Recognition of a CinA C-terminal domain by a designed minibinder

The target is the CinA C-terminal domain-containing protein from Paenalcaligenes hominis; the sequence may be one domain of it.

Target sequence: MSTQAQPLINRLFELKLTITTVESCTAGLVASLLSEHPKAGSLLESGLVTYTPESKMDLLGIHPGIFEKYNLTSEKVAHEMAVGAAKLTRATTVIATTGVLDDTAEPEIPAGTVCFAWLYKMGETKPKLFTRTHVFDGSEQDRCQQAALYALTLAAELYEQHVHSKDAKHS

The binder is a single chain of 85 residues.

Starting binder sequence: SKPDADYLYIDPERGVKLLKKLLKKVGIDLSEEEVKKILEEAKKAEPVESFEELKEKIKEEGEKRKKEGIVVLRLNGLYYIVVFK

This is the structural model for those sequences.
Amino acid sequence: MSTQAQPLINRLFELKLTITTVESCTAGLVASLLSEHPKAGSLLESGLVTYTPESKMDLLGIHPGIFEKYNLTSEKVAHEMAVGAAKLTRATTVIATTGVLDDTAEPEIPAGTVCFAWLYKMGETKPKLFTRTHVFDGSEQDRCQQAALYALTLAAELYEQHVHSKDAKHS
Amino acid sequence: SKPDADYLYIDPERGVKLLKKLLKKVGIDLSEEEVKKILEEAKKAEPVESFEELKEKIKEEGEKRKKEGIVVLRLNGLYYIVVFK
């Protein structure tokens, strides 16, 4: 088990979350880290990886027009990935990642940019969904590991803030 | 080109139904019995030992293939169902 990931995974388990991941750039690393937990069958429900727009449309049901309007590395695509995966899973929580981990920069998207979505099912109400963008430094492998740890860290933090918040009015 | 891949970790009971559903969405319509057989055959293979080895194996399998297919890999007691399109 990764030394850096172990406390995060234990924290998510103690919060009683069940998680489905839907990853692109992180290539299943978020799911892999979650699977290292001794009780992985109760924490990680499933892990999905979708690389192409076609795979995202077919598996996740994302409307084709999204890819005409938004870059694959965008909070909108991460949002749509999370919504799509939520329809496929019994998990309480969905974590989505999409980004650019190599040094191939685009004019609007620096190398190392990863967009995230966290979706929490709220039983009787609409799910709560959060998105973030972060730019990671280092090698492709460093960026991948940082992105996976960031996804897990924020999954716990956003849940704790949301569950302990007096006001779900931000929904 | 980079292969499309769907990775799943499952226990056999819950994962069979989910995997069948996911494969059908990408055009692969298998019975539960056929899915169970795929998972049973995968159980006989040696698991990969790390996430890095998993990624390398997926890349190798994608480079060998000229068309759609499914490869099942195991890591940390989980099944990773890799779909190439």

Every structure and outcome here is computed, not measured, and experiments could disagree.

The modelled site on the target combines a strand (Ser46 to Thr50), the loops beside it (Thr26 to Gly28, Leu44 to Glu45, Tyr51 to Thr52) and parts of several helices, which supply Leu29, Ser32, Ser35, Leu59 and Leu88. It is largely greasy or small and polar, with acidic residues such as Glu45, Glu54 and Asp58 among them. The binder meets it with its first strand, where the backbone of Leu8 hydrogen-bonds to the backbone of target Gly47. Leu22, Lys25 and Val26 on its first helix lie over Leu59, Phe51 on its third helix sits on Ala27, Gly28 and Leu29, and Leu78 on its third strand meets Ser35 and Leu44. Each trial below alters the parent, the best design so far.

1. The first trial puts tyrosine in place of Asp6, on the binder's first strand. Asp6 makes only light contact with target Val49, Thr50, Ser55 and Leu59. The swap probably improves binding, by a plain margin in the prediction, and it becomes part of the parent. The contacts do not show why: Tyr6 grazes Val49 alone, and binder Lys25 loses its hold on Leu88. One plausible reason is that an acidic group leaves a mostly uncharged patch.

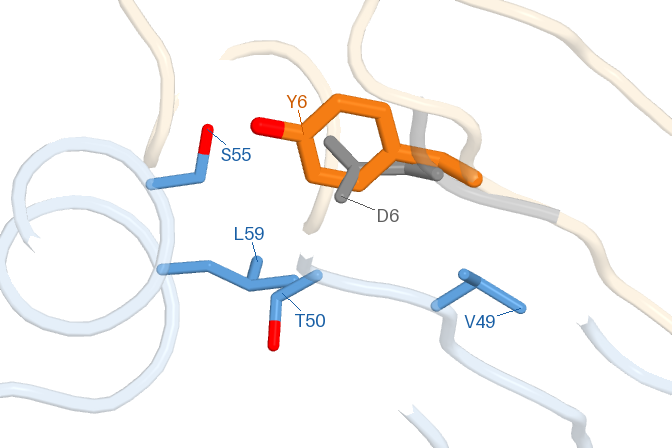
Tyrosine (orange) in place of the binder's Asp6 (gray), with target residues Val49, Thr50, Ser55 and Leu59 in blue. Dashes in these pictures mark polar contacts in a single prediction; the text counts only contacts that most of the models share.

2. Record for phenylalanine in place of Leu18, on the binder's first helix, where the leucine only brushes target Leu88. Predicted outcome: no real change in affinity, so the parent stays as it is. Phe18 reaches Ser46 and Leu88, and Lys25 regains Leu88. The larger ring finds more surface, but these extra contacts seem to add little at this edge of the site.

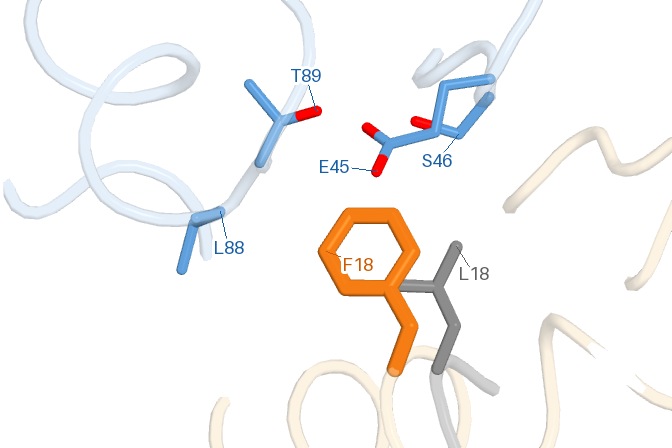
Phenylalanine in place of the binder's Leu18, near target Glu45, Ser46, Leu88 and Thr89.

3. Let's talk about a double swap: glycine in place of Leu18, and aspartate in place of Glu52 on the binder's third helix. Leu18 grazes target Leu88; Glu52 has no steady contact. Together they leave predicted binding about the same, and the parent is kept. Neither new residue holds the target steadily, and Leu78 loses Leu44. Since position 18 offers little contact to begin with, emptying it may cost little, though the pair cannot be separated.

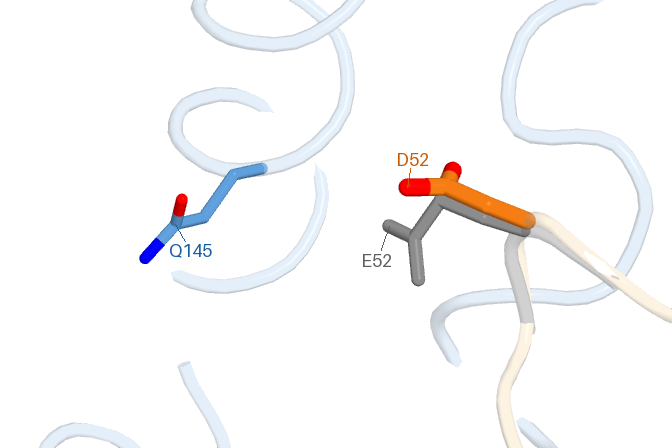
Aspartate in place of the binder's Glu52, with target Gln145.

4. This trial places phenylalanine at Leu78, on the binder's third strand. The leucine rests on target Ala31, Ser35 and Leu44. Introduced into the parent, the swap produces a plain predicted gain in binding, and it is carried forward. Phe78 covers Ser35, Ala40 and Leu44. Elsewhere Lys25 regains Leu88, and Asn76 forms a hydrogen bond to Ser35. The likely reason is that a larger greasy side chain fills this pocket more fully.

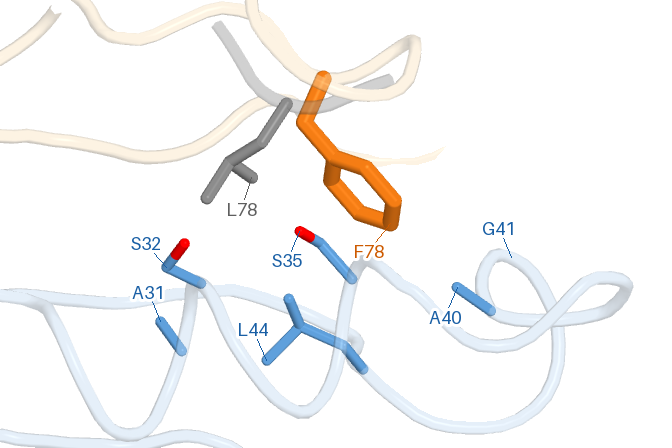
Phenylalanine in place of the binder's Leu78, among target Ala31, Ser32, Ser35, Ala40, Gly41 and Leu44.

5. Here glycine in place of Tyr80 is examined. Tyr80, also on the third strand, makes slight contact with target Ser32 and Ser35. Predicted binding is greatly diminished by the swap, and the parent stands. Gly80 touches nothing steadily, although Arg14 gains a hydrogen bond to the backbone of Gly41. So large a loss exceeds what the slight contacts explain; the missing aromatic bulk may matter to the binder's own shape.

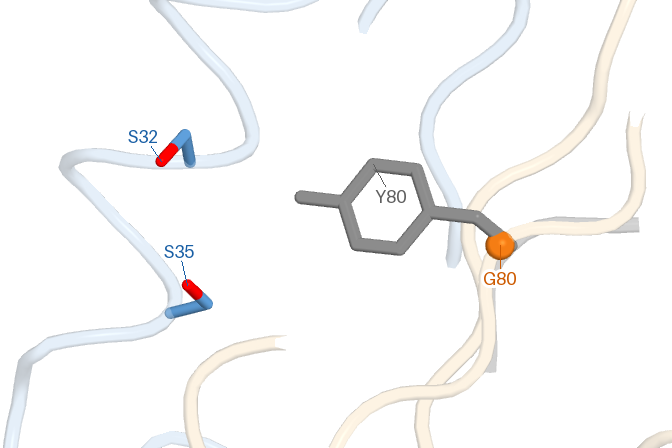
Glycine in place of the binder's Tyr80, beside target Ser32 and Ser35.

6. Two swaps come together: glycine in place of Asp4, in the loop before the first strand, and phenylalanine in place of Leu8, on that strand. Asp4 hydrogen-bonds to target Thr52, and the backbone of Leu8 pairs with that of Gly47. Introduced into the binder, they give a predicted affinity that is compromised, so neither is kept. Gly4 loses its polar partner, and Phe8 only skims Ser46, Gly47 and Leu48, without the backbone pairing. Either loss could contribute; the trial cannot say which does.

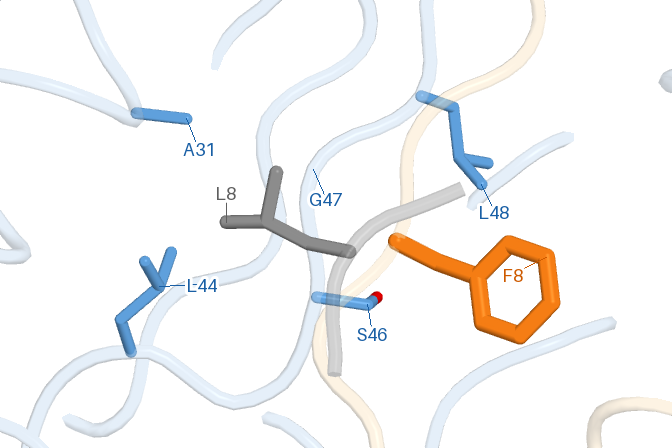
Phenylalanine in place of the binder's Leu8, near target Ala31, Leu44, Ser46, Gly47 and Leu48.

7. The next pair is leucine in place of Ile10, at the end of the first strand, and lysine in place of Glu49, in a loop. Ile10 lightly meets target Glu45 and Ser46; Glu49 meets nothing steadily. Together they probably make no difference to binding, and the parent is unchanged. Leu10 still grazes Glu45, and Lys49 remains without a steady partner. Leucine and isoleucine are alike in size and greasiness, which fits the quiet result.

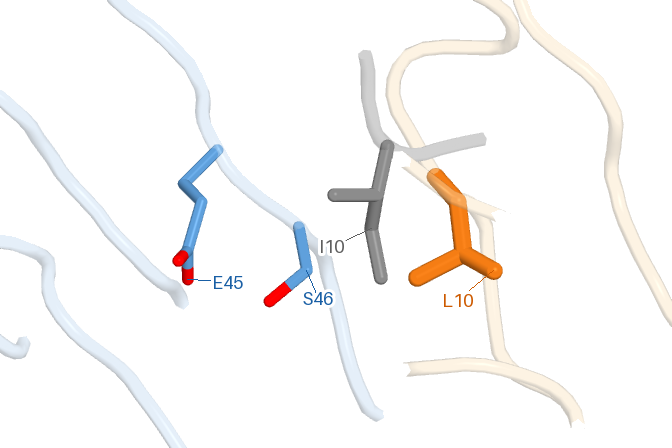
Leucine in place of the binder's Ile10, with target Glu45 and Ser46.

8. Record for glutamine in place of Lys25, on the first helix. The lysine lies along target Leu59 and Leu88. Predicted outcome: a plain loss of affinity, and the parent keeps its lysine. Gln25 makes a hydrogen bond to the backbone of Leu59 but gives up the packing against both leucines. The new polar contact apparently does not repay the loss of lysine's longer, partly greasy chain and its positive charge.

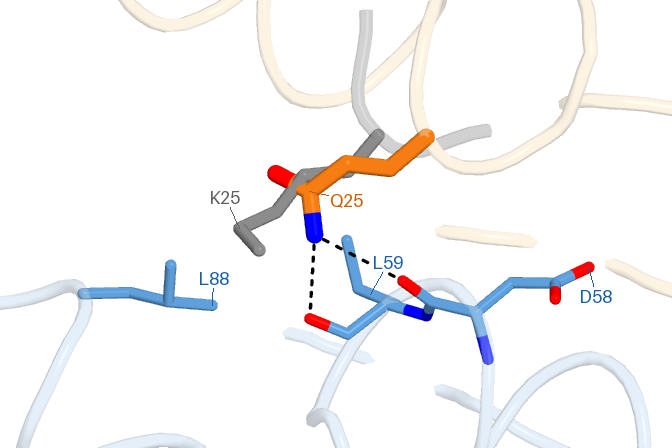
Glutamine in place of the binder's Lys25, with target Asp58, Leu59 and Leu88.

9. Let's talk about proline in place of Ile10, which lightly meets target Glu45 and Ser46. It doesn't noticeably change predicted binding, so the parent carries on. Pro10 lightly touches Gly41, Leu44 and Glu45, while Asp4 loses its hydrogen bond to Thr52. As position 10 has only loose contact before and after, its side chain probably carries little of the interface.

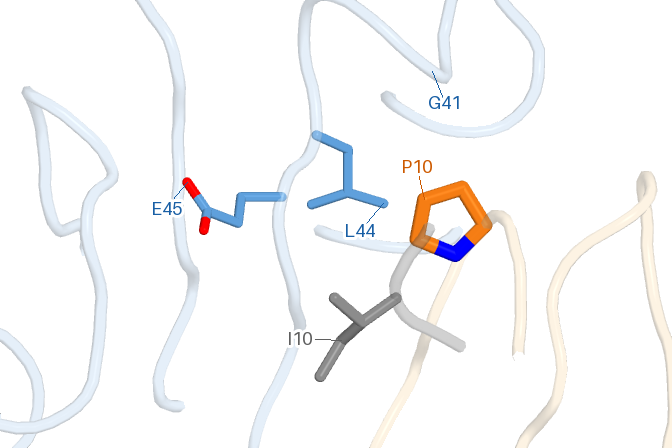
Proline in place of the binder's Ile10, the old binder laid onto the new pose, with target Gly41, Leu44 and Glu45.

10. This trial combines asparagine in place of Lys25 with tyrosine in place of Phe78. Lys25 lies along target Leu59 and Leu88; Phe78 covers Ser35, Ala40 and Leu44. Introduced into the parent, the pair produces a plain predicted loss in binding and is set aside. Asn25 has only slight contact with Asp58, Leu59 and Leu88. Tyr78 keeps its predecessor's neighbors and adds hydrogen bonds to the backbone of Ala40 and Leu44, while Lys21 moves onto Leu88. The shorter, uncharged Asn25 is the likelier weak point, but the swaps are not tested apart.

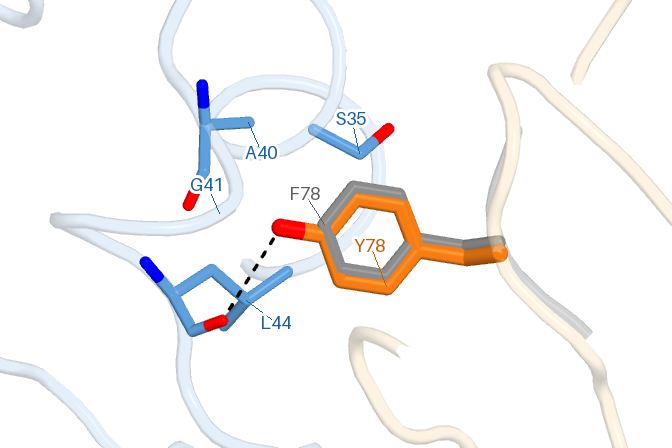
Tyrosine in place of the binder's Phe78, with target Ser35, Ala40, Gly41 and Leu44.

11. Here leucine in place of Tyr9 is examined. Tyr9, on the first strand, only brushes target Glu45. Predicted binding is essentially unaffected, and the parent keeps its tyrosine. Yet the contacts look richer: Leu9 settles on Ala31, Leu44 and Gly47, its backbone pairs with that of Gly47, and Leu22 reaches Leu48. The contacts do not explain why this brings no predicted benefit.

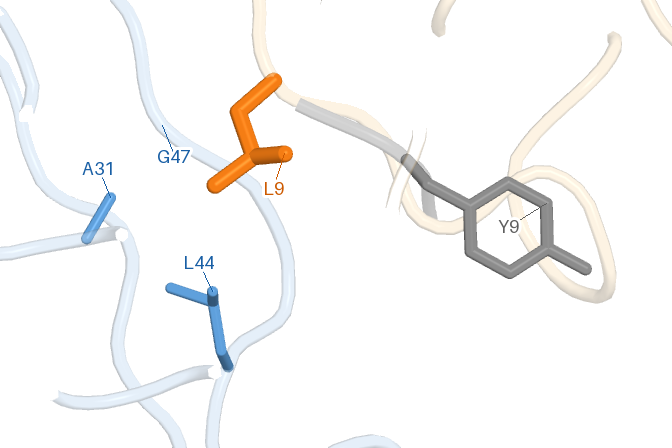
Leucine in place of the binder's Tyr9, the old binder laid onto the new pose, with target Ala31, Leu44 and Gly47.

12. Next, valine replaces Leu22 on the first helix, where the leucine rests on target Leu59 and Leu88. Introduced into the binder, the swap gives a predicted affinity that is conserved, and the parent is retained. Val22 holds Leu59 but no longer Leu88, and Arg14 gains a hydrogen bond to the backbone of Gly41. Valine is smaller but still greasy, which may be enough here.

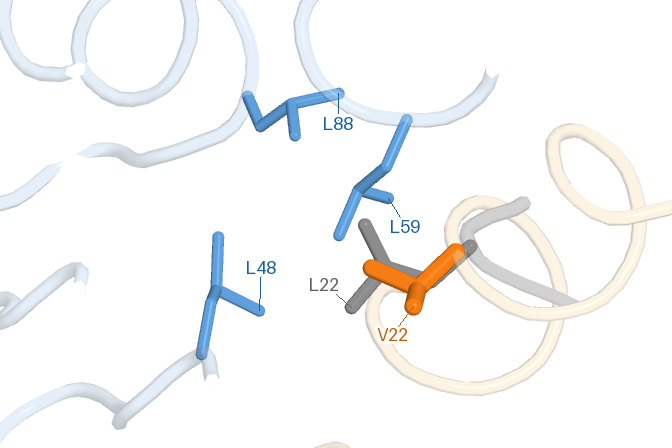
Valine in place of the binder's Leu22, with target Leu48, Leu59 and Leu88.

13. This trial sets methionine in place of Phe51, on the third helix. The phenylalanine covers target Ala27, Gly28, Leu29 and Ser32. The swap probably impairs binding, and by a large predicted margin; the parent keeps Phe51. Met51 retains Gly28 and Ser32 but loses Ala27 and Leu29, and Asn76 loses its packing on Ser35. Methionine is greasy too, so the missing aromatic ring is a reasonable suspect.

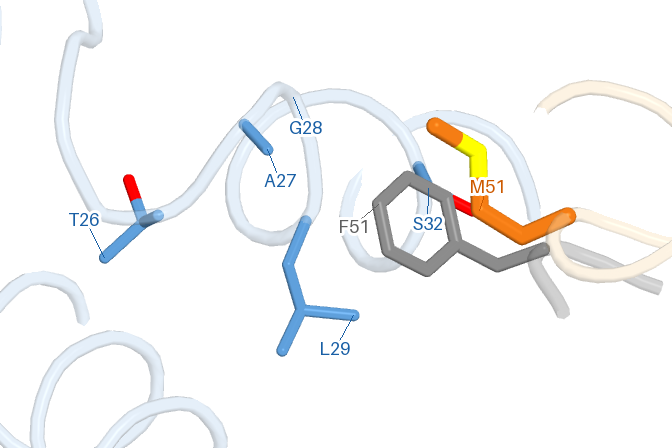
Methionine in place of the binder's Phe51, with target Thr26, Ala27, Gly28, Leu29 and Ser32.

14. Record for two neighboring swaps on the first strand: phenylalanine in place of Leu8 and isoleucine in place of Tyr9. Leu8 pairs by backbone with target Gly47; Tyr9 only brushes Glu45. Predicted outcome: a large gain of affinity, and both swaps join the parent. Phe8 now lies on Leu59, while Ile9 takes over the backbone pairing with Gly47 and packs there. Tyr7 meets Tyr51, with a hydrogen bond, and Arg14 bonds to the backbone of Gly41. Leu22 loses Leu59, and Lys85 its salt bridge with Asp58. Greasy side chains suit both places, but the credit belongs to the pair.

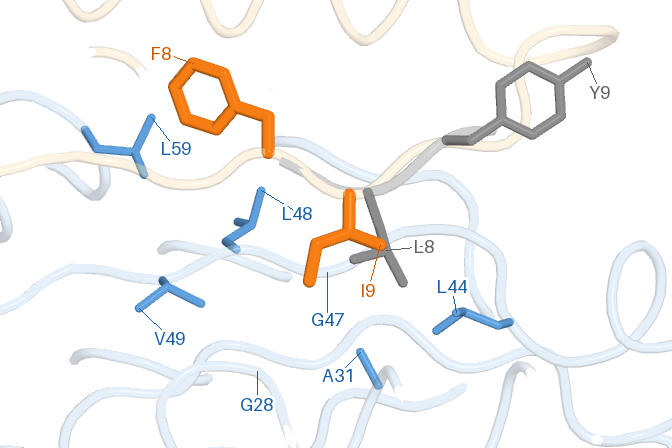
Phenylalanine and isoleucine in place of the binder's Leu8 and Tyr9, the old binder laid onto the new pose, with target Gly28, Ala31, Leu44, Gly47, Leu48, Val49 and Leu59.

15. Let's talk about histidine in place of Phe51, which covers target Ala27, Gly28, Leu29 and Ser32. It leaves predicted binding about the same, so the parent is not replaced. His51 stays on Gly28, Leu29 and Ser32, and adds hydrogen bonds to Ser32 and to the backbone of Ala27. Asn76 gains Glu36 and Tyr80 bonds to Ser32, but Asp4 loses its packing on Thr52 and Lys85 its salt bridge with Glu54. Histidine is also a flat aromatic ring, which may be why it is tolerated.

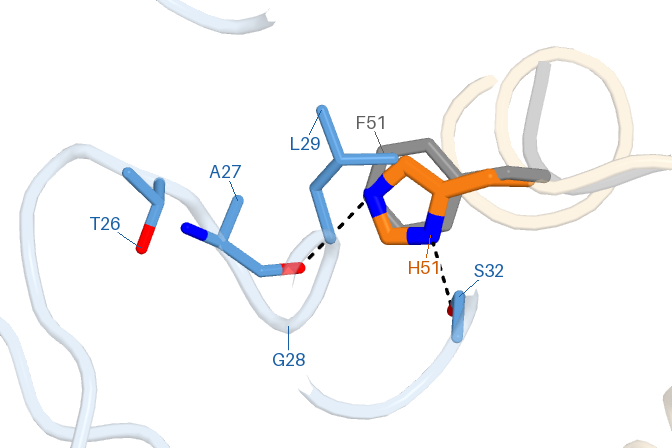
Histidine in place of the binder's Phe51, with target Thr26, Ala27, Gly28, Leu29 and Ser32.

16. Tryptophan now takes the place of Ile9, which packs on target Gly47 and pairs with its backbone. Introduced into the parent, the swap produces a large predicted loss in binding, and Ile9 remains. Trp9 keeps the pairing and adds Ala31 and Ser32, but Tyr6 lets go of Thr50 and Leu59, and Tyr7 loses its hydrogen bond to Tyr51. The ring is probably too bulky for this place, displacing its neighbors.

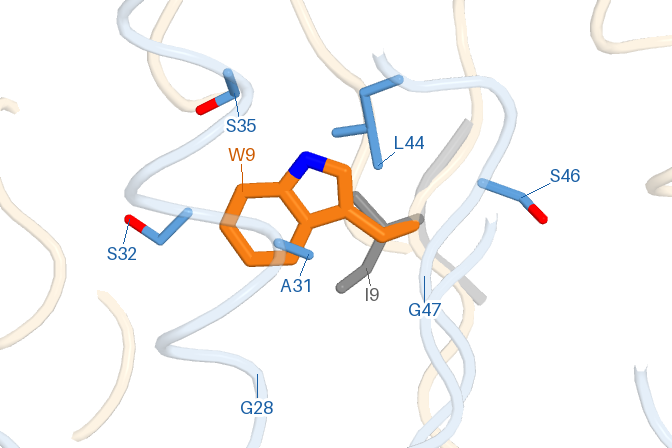
Tryptophan in place of the binder's Ile9, with target Gly28, Ala31, Ser32, Ser35, Leu44, Ser46 and Gly47.

17. Here histidine in place of Arg14 is examined. Arg14, in a loop, packs on target Gly41 and hydrogen-bonds to its backbone. Predicted binding is about the same with the swap, and the parent keeps its arginine. His14 has no steady contact, and Lys85 loses its links to Glu54 and Ser55. These polar contacts at the rim seem to count for little in the prediction.

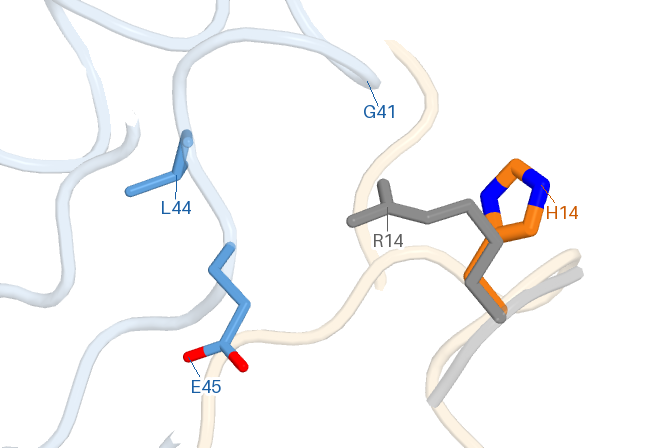
Histidine in place of the binder's Arg14, with target Gly41, Leu44 and Glu45.

18. The last trial puts lysine in place of Glu52, on the third helix, where the glutamate just reaches target Gln141. Introduced into the binder, it gives a predicted affinity that is broadly conserved, and the parent stands. Lys52 finds no steady partner, and Lys85 again loses Glu54 and Ser55. Even a reversal of charge matters little here, probably because the position lies at the margin.

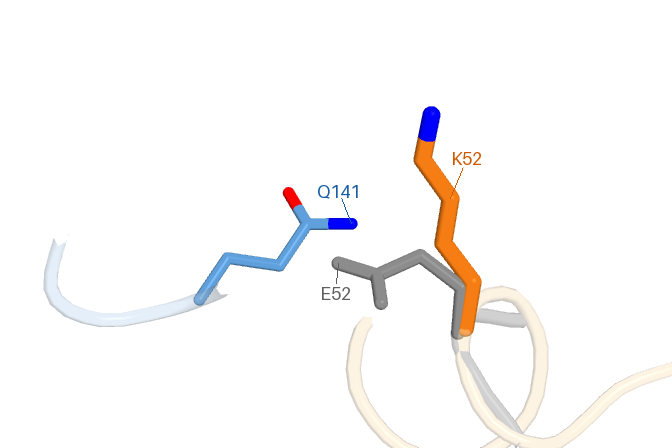
Lysine in place of the binder's Glu52, beside target Gln141.

The best design is therefore the parent from trial 14, with Tyr6, Phe8, Ile9 and Phe78. It is predicted to bind far better than the starting binder.

Final binder sequence: SKPDAYYFIIDPERGVKLLKKLLKKVGIDLSEEEVKKILEEAKKAEPVESFEELKEKIKEEGEKRKKEGIVVLRLNGFYYIVVFK

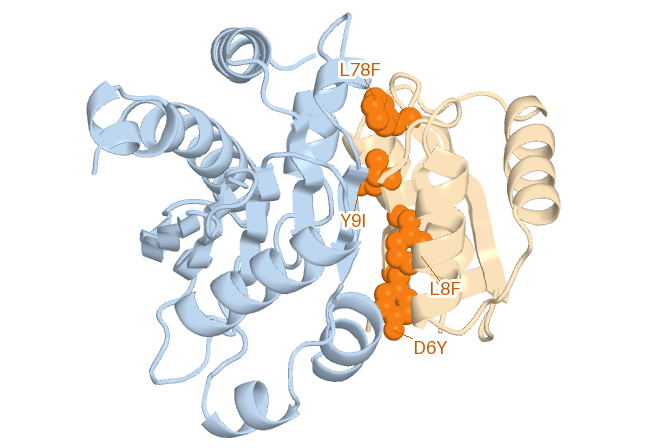
The whole final complex, target in pale blue and binder in pale orange, with the side chains that differ from the start as orange spheres.

What this target wants from a binder, as far as the predictions favor anything, is a well-fitted greasy first strand with aromatic support on either side. At position 9 they favor a mid-sized greasy residue that pairs by backbone with target Gly47: isoleucine does well beside Phe8, leucine alone is neutral, and tryptophan is costly. Phenylalanine at 8 appears in one poor pair and one very good one, so its worth depends on company or remains unsettled. Tyrosine is preferred to aspartate at 6.

Position 78 favors phenylalanine over leucine against Ser35, Ala40 and Leu44; tyrosine there is untested on its own. Position 51 favors an aromatic ring over Gly28, Leu29 and Ser32, with histidine tolerated and methionine not. Position 25 favors lysine along Leu59 and Leu88, since glutamine weakens predicted binding and asparagine does so in company. Tyr80 is best not cut back to glycine.

Positions 10, 14, 18, 22 and 52 look forgiving of the swaps tried, so they are poor places to expect large gains. The main things to avoid are lost bulk at 80, a lost ring at 51, an oversized ring at 9, and the assumption that more contacts, or a new hydrogen bond, must mean tighter binding.